# Minibinder variants against mannose-6-phosphate isomerase

The target was mannose-6-phosphate isomerase, type 2.

Target sequence: MEHDIRPWGQYWVLEDTDTHKVKRIEVNPGGRLSYQYHHKRAEAWTMVEGIGRITLDGVVKDYHAGETAIIPLGSKHRIENPTSEKLVFIEVQHGTYFGEDDIVRIEDDYNRK

Starting binder: MNEELKKRFKALMEELLKLEERYFKGEASDLENAEQAKKIYSAFAQSDKPLLRKAGKRLVAVIEKRIKRLQ

Predicted starting complex, target first:
């Protein structure tokens, strides 16, 4: 099982197939992921615990446990944890290609290249 | 996931995308969104992969609580 530690938190890959990829993602208090888009996959983000502040094509909305955001193909998106508690969500990717080289980062607090 | 669950999951994801389009148009409710998500995670809860099954079961429980509050 793939596990990766990032400045904002960490994730585990729970399933990786030719049709979909599933991650459990944890975001530290105050952490946020890059504002990004990708060309070959769409995503669904479902909150397990905590509050996810999601920016989707410039529109910001808070999502609570049990709520799902859909990230359409090509949409600019970011999630951040505005609280002092851990944020946990499940990311489901679907599409034709899930490689990290499909990601275009618009803003990144951690200067990842 | 086995092949049957993968086919079921793909269909469920396609339905979720259609629901999101309706949701942006004001034609779908939070309850409908929650019920579609529940179907996806119920499929995960039937997975033969222990960690995916556990995640699916937890999300079904969380979503059921939300559905109860929305009704």
């Amino acid at each position: 099982m793939e596990h990766d530690i990032r400045p904002w938190g960490q994730y585990w890959v729970l399933e990786d197939t030719d049709t979909h990829k599933v991650k459990r993602i944890e975001v530290n208090p105050g952490g946020r992921l890059s504002y990004q888009y990708h060309h070959k996959r769409a995503e669904a983000w479902t909150m397990v615990e905590g509050i996810g502040r999601i920016t989707l094509d410039g529109v910001v909305k808070d999502y609570h446990a049990g709520e799902t955001a859909i990230i359409p193909l090509g949409s600019k998106h970011r999630i951040e944890n505005p609280t002092s508690e851990k944020l946990v969500f499940i990311e489901v990717q679907h599409g034709t290609y899930f490689g990290e080289d499909d990601i275009v980062r618009i803003e990144d607090d951690y200067n990842r290249k | 996931m086995n092949e049957e669950l993968k086919k079921r999951f793909k269909a469920l994801m396609e339905e979720l995308l259609k629901l999101e389009e309706r949701y942006f148009k004001g034609e779908a409710s939070d309850l409908e969104n929650a019920e579609q998500a529940k179907k996806i995670y119920s499929a995960f809860a039937q997975s033969d992969k222990p960690l995916l099954r556990k995640a699916g079961k937890r999300l079904v429980a969380v979503i059921e609580k939300r559905i109860k509050r929305l009704q």

Nothing here was measured; every structure and every effect on binding was predicted.

## 1. L16H and V62L

With L16H and V62L introduced into the starting binder, the predicted verdict for binding was essentially no change. In binder helix 1, Leu16 had rested against target Ile70, whereas histidine only grazed target Ala44 and His94. In helix 3, Leu62 met target Ala65 as valine had. Binder Lys10 gained contact with target Thr19, while the salt bridge from binder Lys6 to target Asp18 disappeared. These and other shifts may have offset one another, and the starting design remained the incumbent.

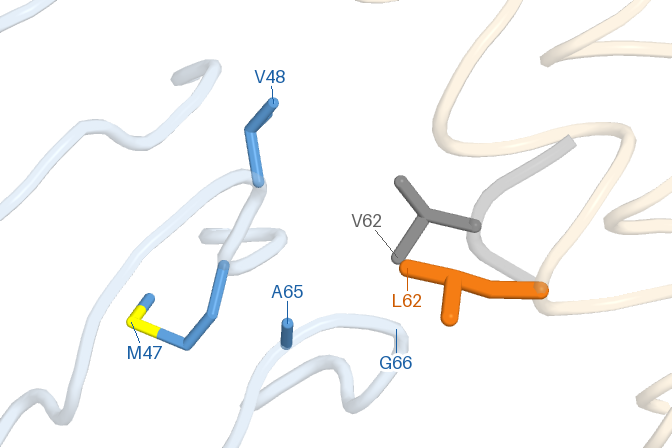
V62L beside target Met47, Val48, Ala65 and Gly66, with the old side chain in gray, the new one in orange and target residues in blue. Only one of the repeated predictions is pictured each time, with dashes for its possible hydrogen bonds; some don't hold up in repeat predictions, and the text doesn't count them.

## 2. F9N

Carrying F9N, the binder was predicted to bind less well than the incumbent. Phe9, in helix 1, had lain against target His20 and Val92. The candidate could not be placed reliably on the target, so its contacts were unknown. A small polar amide was presumably a poor substitute for an aromatic ring covering that surface. The mutation was dropped.

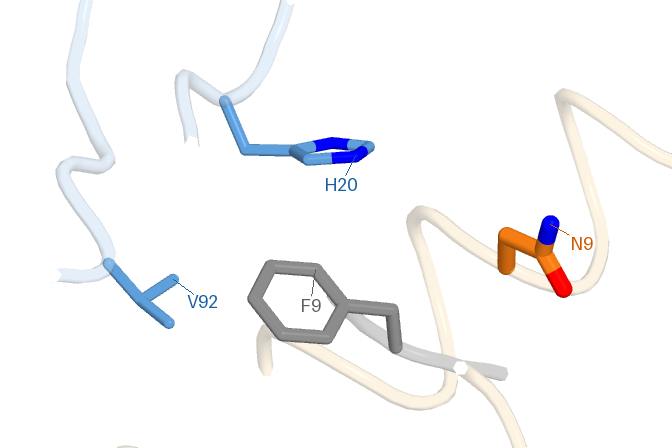
F9N near target His20 and Val92.

## 3. L16T

L16T probably impaired binding, according to the prediction. The binder's leucine had made a hydrophobic contact with target Ile70, and no dependable arrangement emerged with threonine. Shorter reach or threonine's lower preference for helices might have been responsible. Loss of the Ile70 contact seemed an incomplete explanation, since candidate 1 had lost it without a net cost. Leu16 stayed.

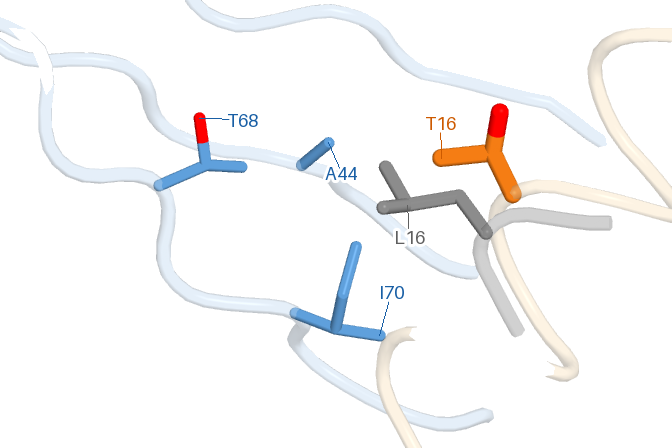
L16T overlaid on the earlier design's pose, with target Ala44, Thr68 and Ile70.

## 4. Y41L

Note: Y41L was expected to weaken the complex with the target severely. From binder helix 2, Tyr41 had formed a hydrogen bond to target Thr46 while pressing against both that residue and target Ile90. The leucine candidate's position on the target was uncertain. Leucine lacks both the hydroxyl and the broad ring, and either loss could have mattered. Tyr41 was retained.

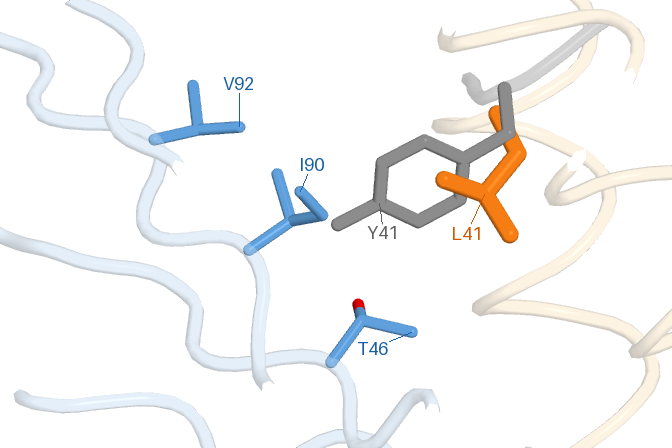
Y41L with target Thr46, Ile90 and Val92.

## 5. K10N and L59T

Entry — K10N with L59T, binder against the target: a large predicted improvement on the incumbent. In helix 1, Lys10 had lacked a consistent partner, whereas Asn10 settled against target Thr19. In helix 3, Thr59 preserved leucine's contacts with target Thr46 and Val48 but gave up Ile90. Nearby, binder Val62 now reached target Val48, and binder Ile63 reached target Thr46.

The smaller residue at position 59 may have let helix 3 sit closer, but neither mutation was tested alone, so the credit could not be divided. Both were carried forward in the new incumbent.

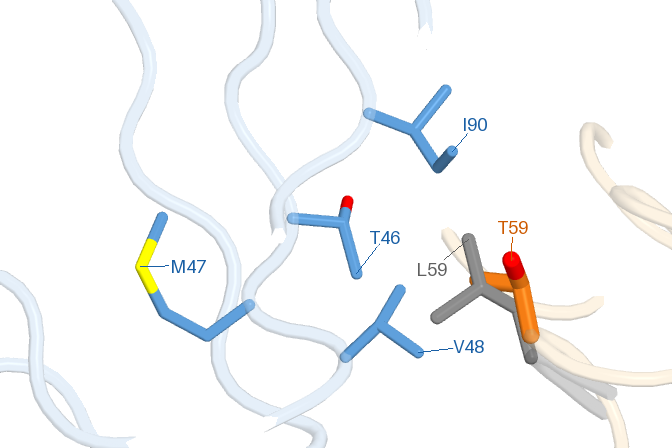
L59T facing target Thr46, Met47, Val48 and Ile90.

## 6. K6S

When K6S was introduced, the computed verdict for binding was no appreciable change. Lys6, in binder helix 1, had formed a salt bridge with target Asp18 and leaned on target Thr19. Serine instead made a hydrogen bond to Thr19. One polar interaction with this target loop apparently stood in for another. The incumbent kept its lysine.

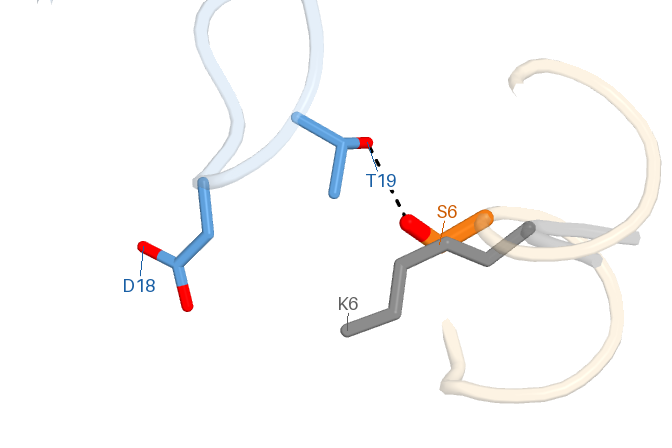
K6S next to target Asp18 and Thr19.

## 7. T59P

Carrying T59P, the binder was greatly impaired in predicted binding relative to the incumbent. Proline still touched target Val48 but lost threonine's contact with target Thr46, and binder Leu52 parted from target Leu14. A new contact between binder Val62 and target Gly66 did not compensate. Proline cannot donate a backbone hydrogen bond, so distortion of helix 3 was a plausible cause. Thr59 stayed.

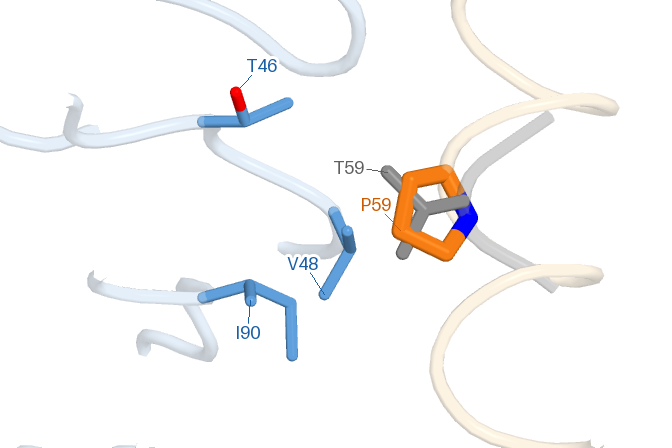
T59P opposite target Thr46, Val48 and Ile90.

## 8. F44M

F44M probably improved binding, as modelled. In helix 2, Phe44 had contacted target Val22 and Val92, while methionine kept only Val22. However, binder Met13 picked up target Val92, binder Lys6 reached target His20, and binder Ala37 met target Thr68. Binder Met1 and Leu52 lost contact with target His20 and Leu14, respectively. Replacing a rigid ring with a flexible hydrophobic chain may have helped the surrounding residues settle. This candidate became the incumbent.

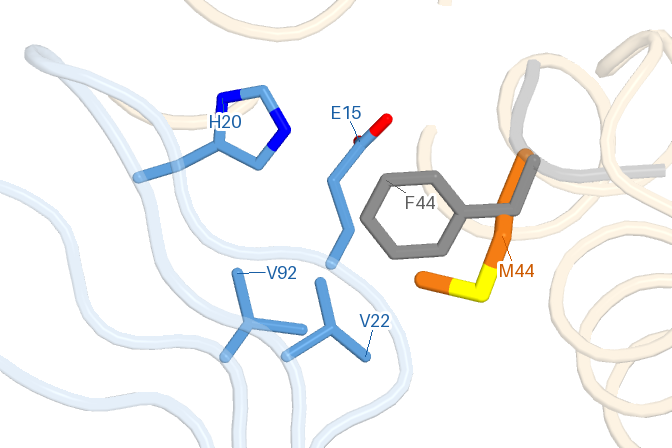
F44M among target Glu15, His20, Val22 and Val92.

## 9. L17W and K49L

Note: L17W with K49L was expected to weaken the complex. In helix 1, Leu17 had touched target Ala42, and tryptophan extended that footprint to target Glu43, Ile70, Ile71 and Pro72. In the binder loop, Leu49 lay against target Glu15 but could not reproduce lysine's salt bridge. Binder Glu14 also lost target His94, and binder Ala37 lost target Thr68. The bulky indole may have displaced other parts of the interface, although the missing charge could have contributed. Neither mutation was kept.

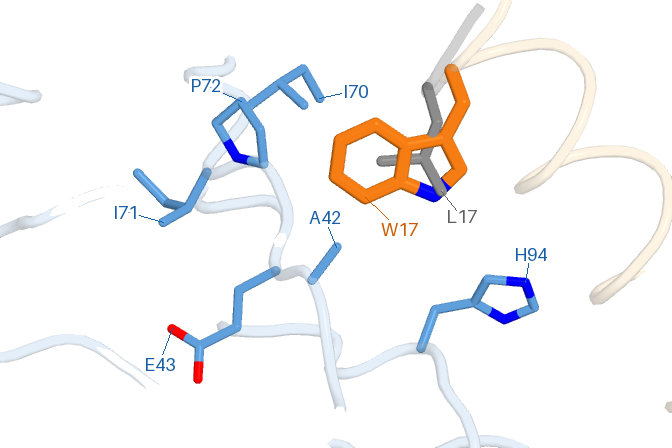
L17W with target Ala42, Glu43, Ile70, Ile71, Pro72 and His94.

## 10. N33I

Entry — N33I, binder against the target: a predicted improvement on the incumbent. Asn33, in helix 2, had only brushed target Thr68. Isoleucine instead engaged target Ile70, though binder Ala37 drew back from Thr68. Pairing a branched hydrocarbon with a hydrophobic strand residue likely buried surface that the polar amide had left uncovered. N33I joined the incumbent.

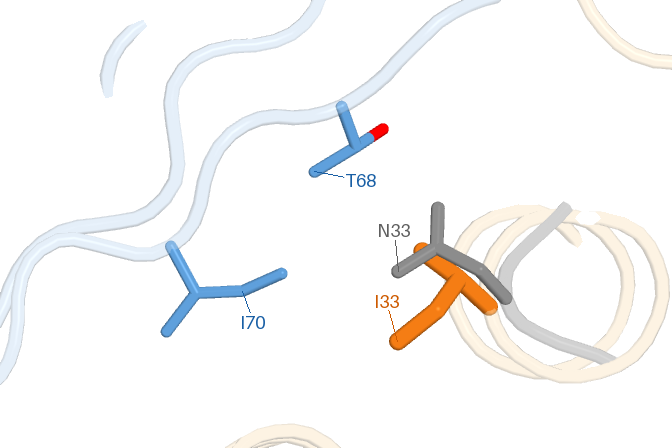
N33I beside target Thr68 and Ile70.

## 11. F9N and N10H

With F9N and N10H introduced, the predicted verdict for binding was impairment. Binder Asn9 retained target His20 but lost Val92. Binder Asn10 had by now been hydrogen-bonded to target Thr19 and in contact with target His94; histidine merely rested on Thr19. The backbone hydrogen bond between binder Met1 and target Glu15 also vanished. The result agreed with that for F9N alone, leaving the share due to N10H unclear. The incumbent stood.

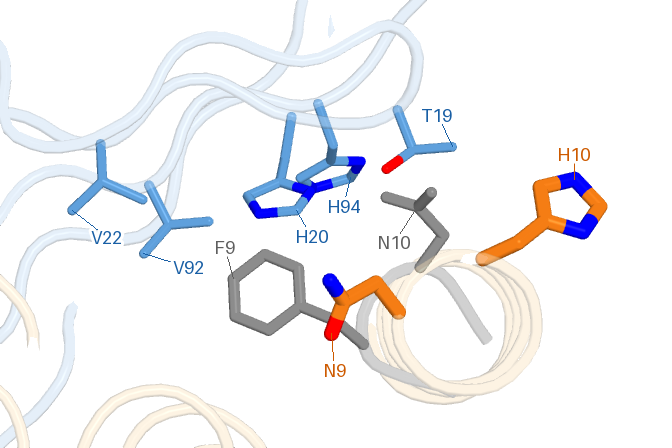
F9N and N10H near target Thr19, His20, Val22, Val92 and His94.

## 12. A37H

Carrying A37H, the binder fell far below the incumbent in predicted binding. Ala37, in helix 2, had scarcely reached target Thr68, and histidine made fuller contact with it. Yet binder Lys6 lost target His20, binder Ile33 lost target Ile70, and binder Val62 lost target Val48. Losses across all three helices suggested that the larger side chain wedged the partners apart. Alanine was retained.

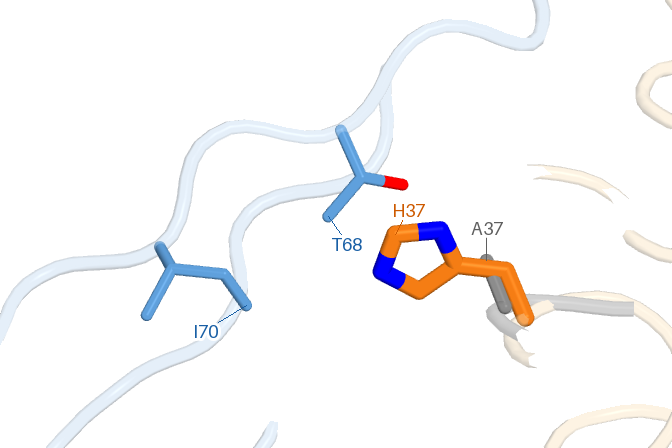
A37H facing target Thr68 and Ile70.

## 13. E14G

E14G probably made little difference to modelled binding. Glu14, in binder helix 1, had lain against target His94, which glycine hardly reached. Meanwhile, binder Asn10 gained a hydrogen bond to that same histidine, possibly making up for the missing side chain. The mutation was not carried forward.

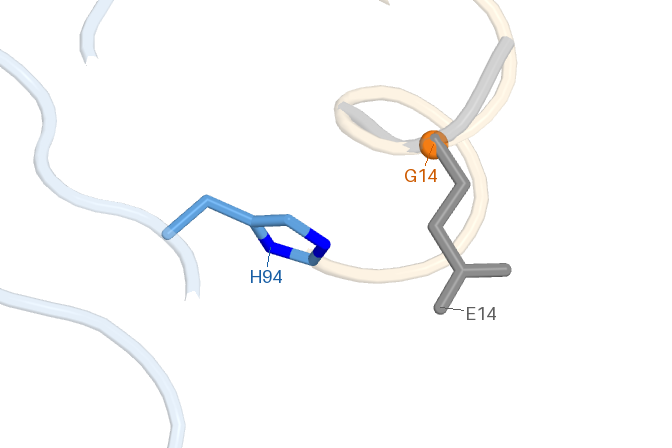
E14G next to target His94.

## 14. K49A

Note: K49A was expected to leave the strength of the complex about the same. The salt bridge from this binder loop position to target Glu15 disappeared, and alanine found no lasting partner. The ion pair thus seemed to contribute little, as is common where water competes for charged groups. This also pointed toward L17W as the likelier liability in candidate 9, without proving it. The incumbent was unchanged.

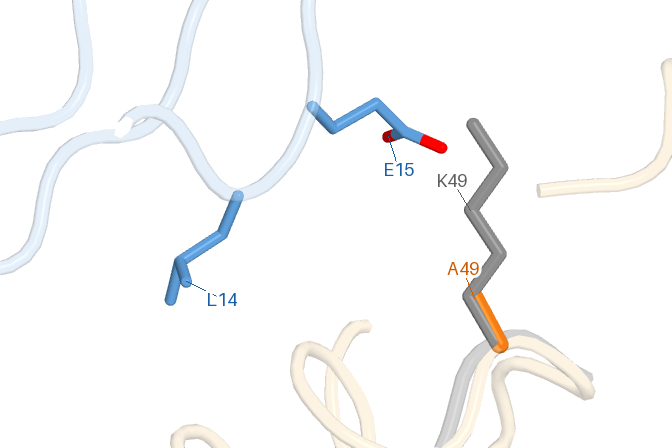
K49A near target Leu14 and Glu15.

## 15. F9S and L17H

Entry — F9S with L17H, binder against the target: a predicted regression from the incumbent. Binder Ser9 lost target Val92 and only skimmed His20. Binder His17 exchanged leucine's contact with target Ala42 for a glancing approach to His94. New contacts appeared elsewhere, but binder Met1 released target Glu15 and binder Lys6 lost its salt bridge to target Asp18. Removing the Phe9 ring may again have loosened the binder's N-terminal end, though L17H could have shared the blame. Both were dropped.

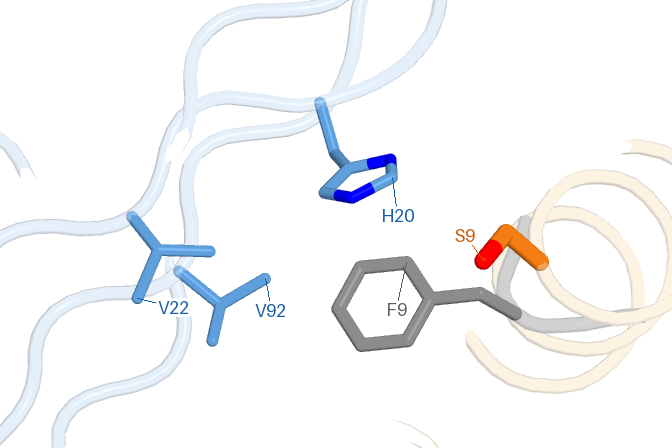
F9S with target His20, Val22 and Val92.

## 16. K49R

When K49R was introduced, the computed verdict for binding was no real change. Arginine preserved the positive charge on the binder loop and the salt bridge to target Glu15. Together with the alanine result, this suggested a tolerant position where neither removing nor reshaping the charged group mattered much. Lys49 stayed.

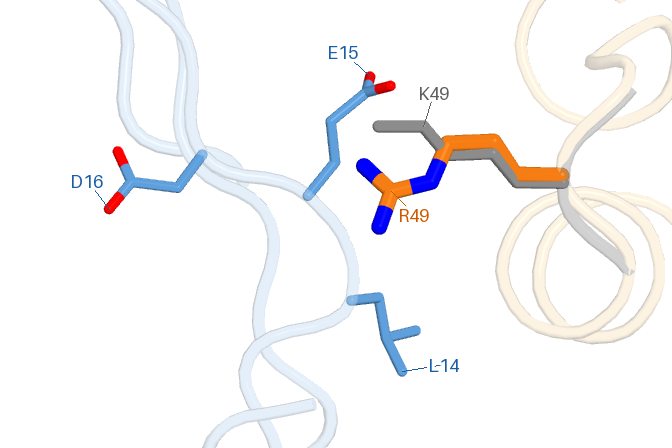
K49R beside target Leu14, Glu15 and Asp16.

## 17. N10Q and E20L

Carrying N10Q and E20L, both in helix 1, the binder was about level with the incumbent in predicted binding. Gln10 touched target Thr19 but lost asparagine's hydrogen bond to it, along with the contact to target His94. Leu20 kept glutamate's contact with target Ile70 and added target Pro72. A polar loss and a hydrophobic gain may have cancelled, or both may have been minor. Neither mutation was adopted.

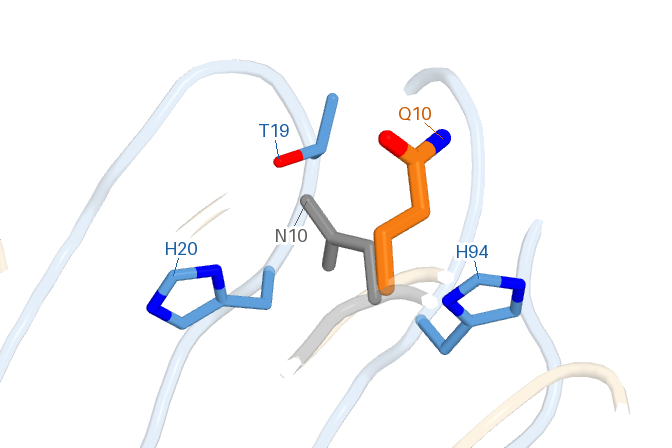
N10Q among target Thr19, His20 and His94.

## 18. V62I

V62I probably made no difference to predicted binding. From binder helix 3, isoleucine contacted target Val48 and Ala65 just as valine had. There seemed to be room for the extra carbon but no new partner for it, consistent with the neutral result for candidate 1, which had leucine here. Val62 was retained.

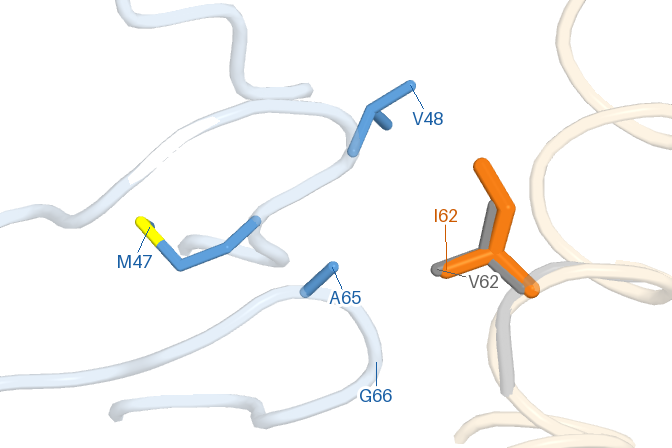
V62I opposite target Met47, Val48, Ala65 and Gly66.

## The best design

Candidate 10 was the best overall. It carried K10N, N33I, F44M and L59T, ranked far above the starting design in predicted binding, and had a confidently modelled interface.

Final binder: MNEELKKRFNALMEELLKLEERYFKGEASDLEIAEQAKKIYSAMAQSDKPLLRKAGKRTVAVIEKRIKRLQ

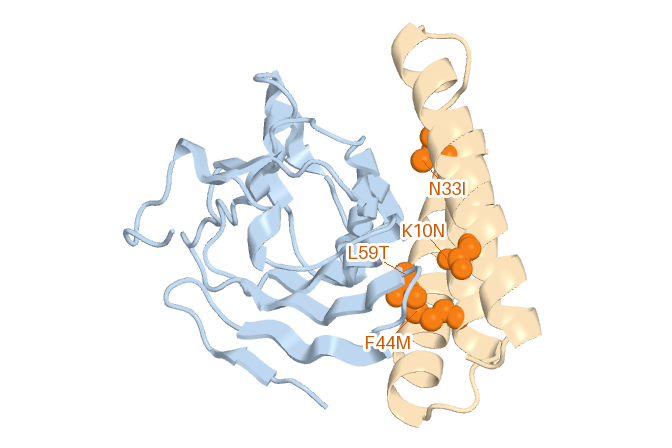
The whole final complex, with the target in pale blue, the binder in pale orange and side chains that differ from the start as orange spheres.

## What this target wants from a binder

The predictions favored hydrophobic coverage of the target's strands, supported by aromatic residues at binder positions 9 and 41. Phe9 covered target His20 and Val92, while Tyr41 lay against target Ile90 and Val92 and hydrogen-bonded to target Thr46. Around them, the preferred binder residues were Leu16 and Ile33 against target Ile70, and a flexible Met44 against target Val22. Short polar side chains at binder positions 10 and 59 were favored as a pair, with asparagine bonding to target Thr19 and threonine resting on target Thr46. Position 37 did much better with a small alanine than with histidine.

Binder positions 6, 14, 49 and 62 tolerated the single substitutions tried, and the salt bridges from Lys6 and Lys49 each appeared dispensable. The predictions argued against small polar residues at binder position 9, threonine at 16, leucine at 41 and proline at 59. They also disfavored added bulk at 37 and possibly at 17, where more local contact came with losses elsewhere in the interface.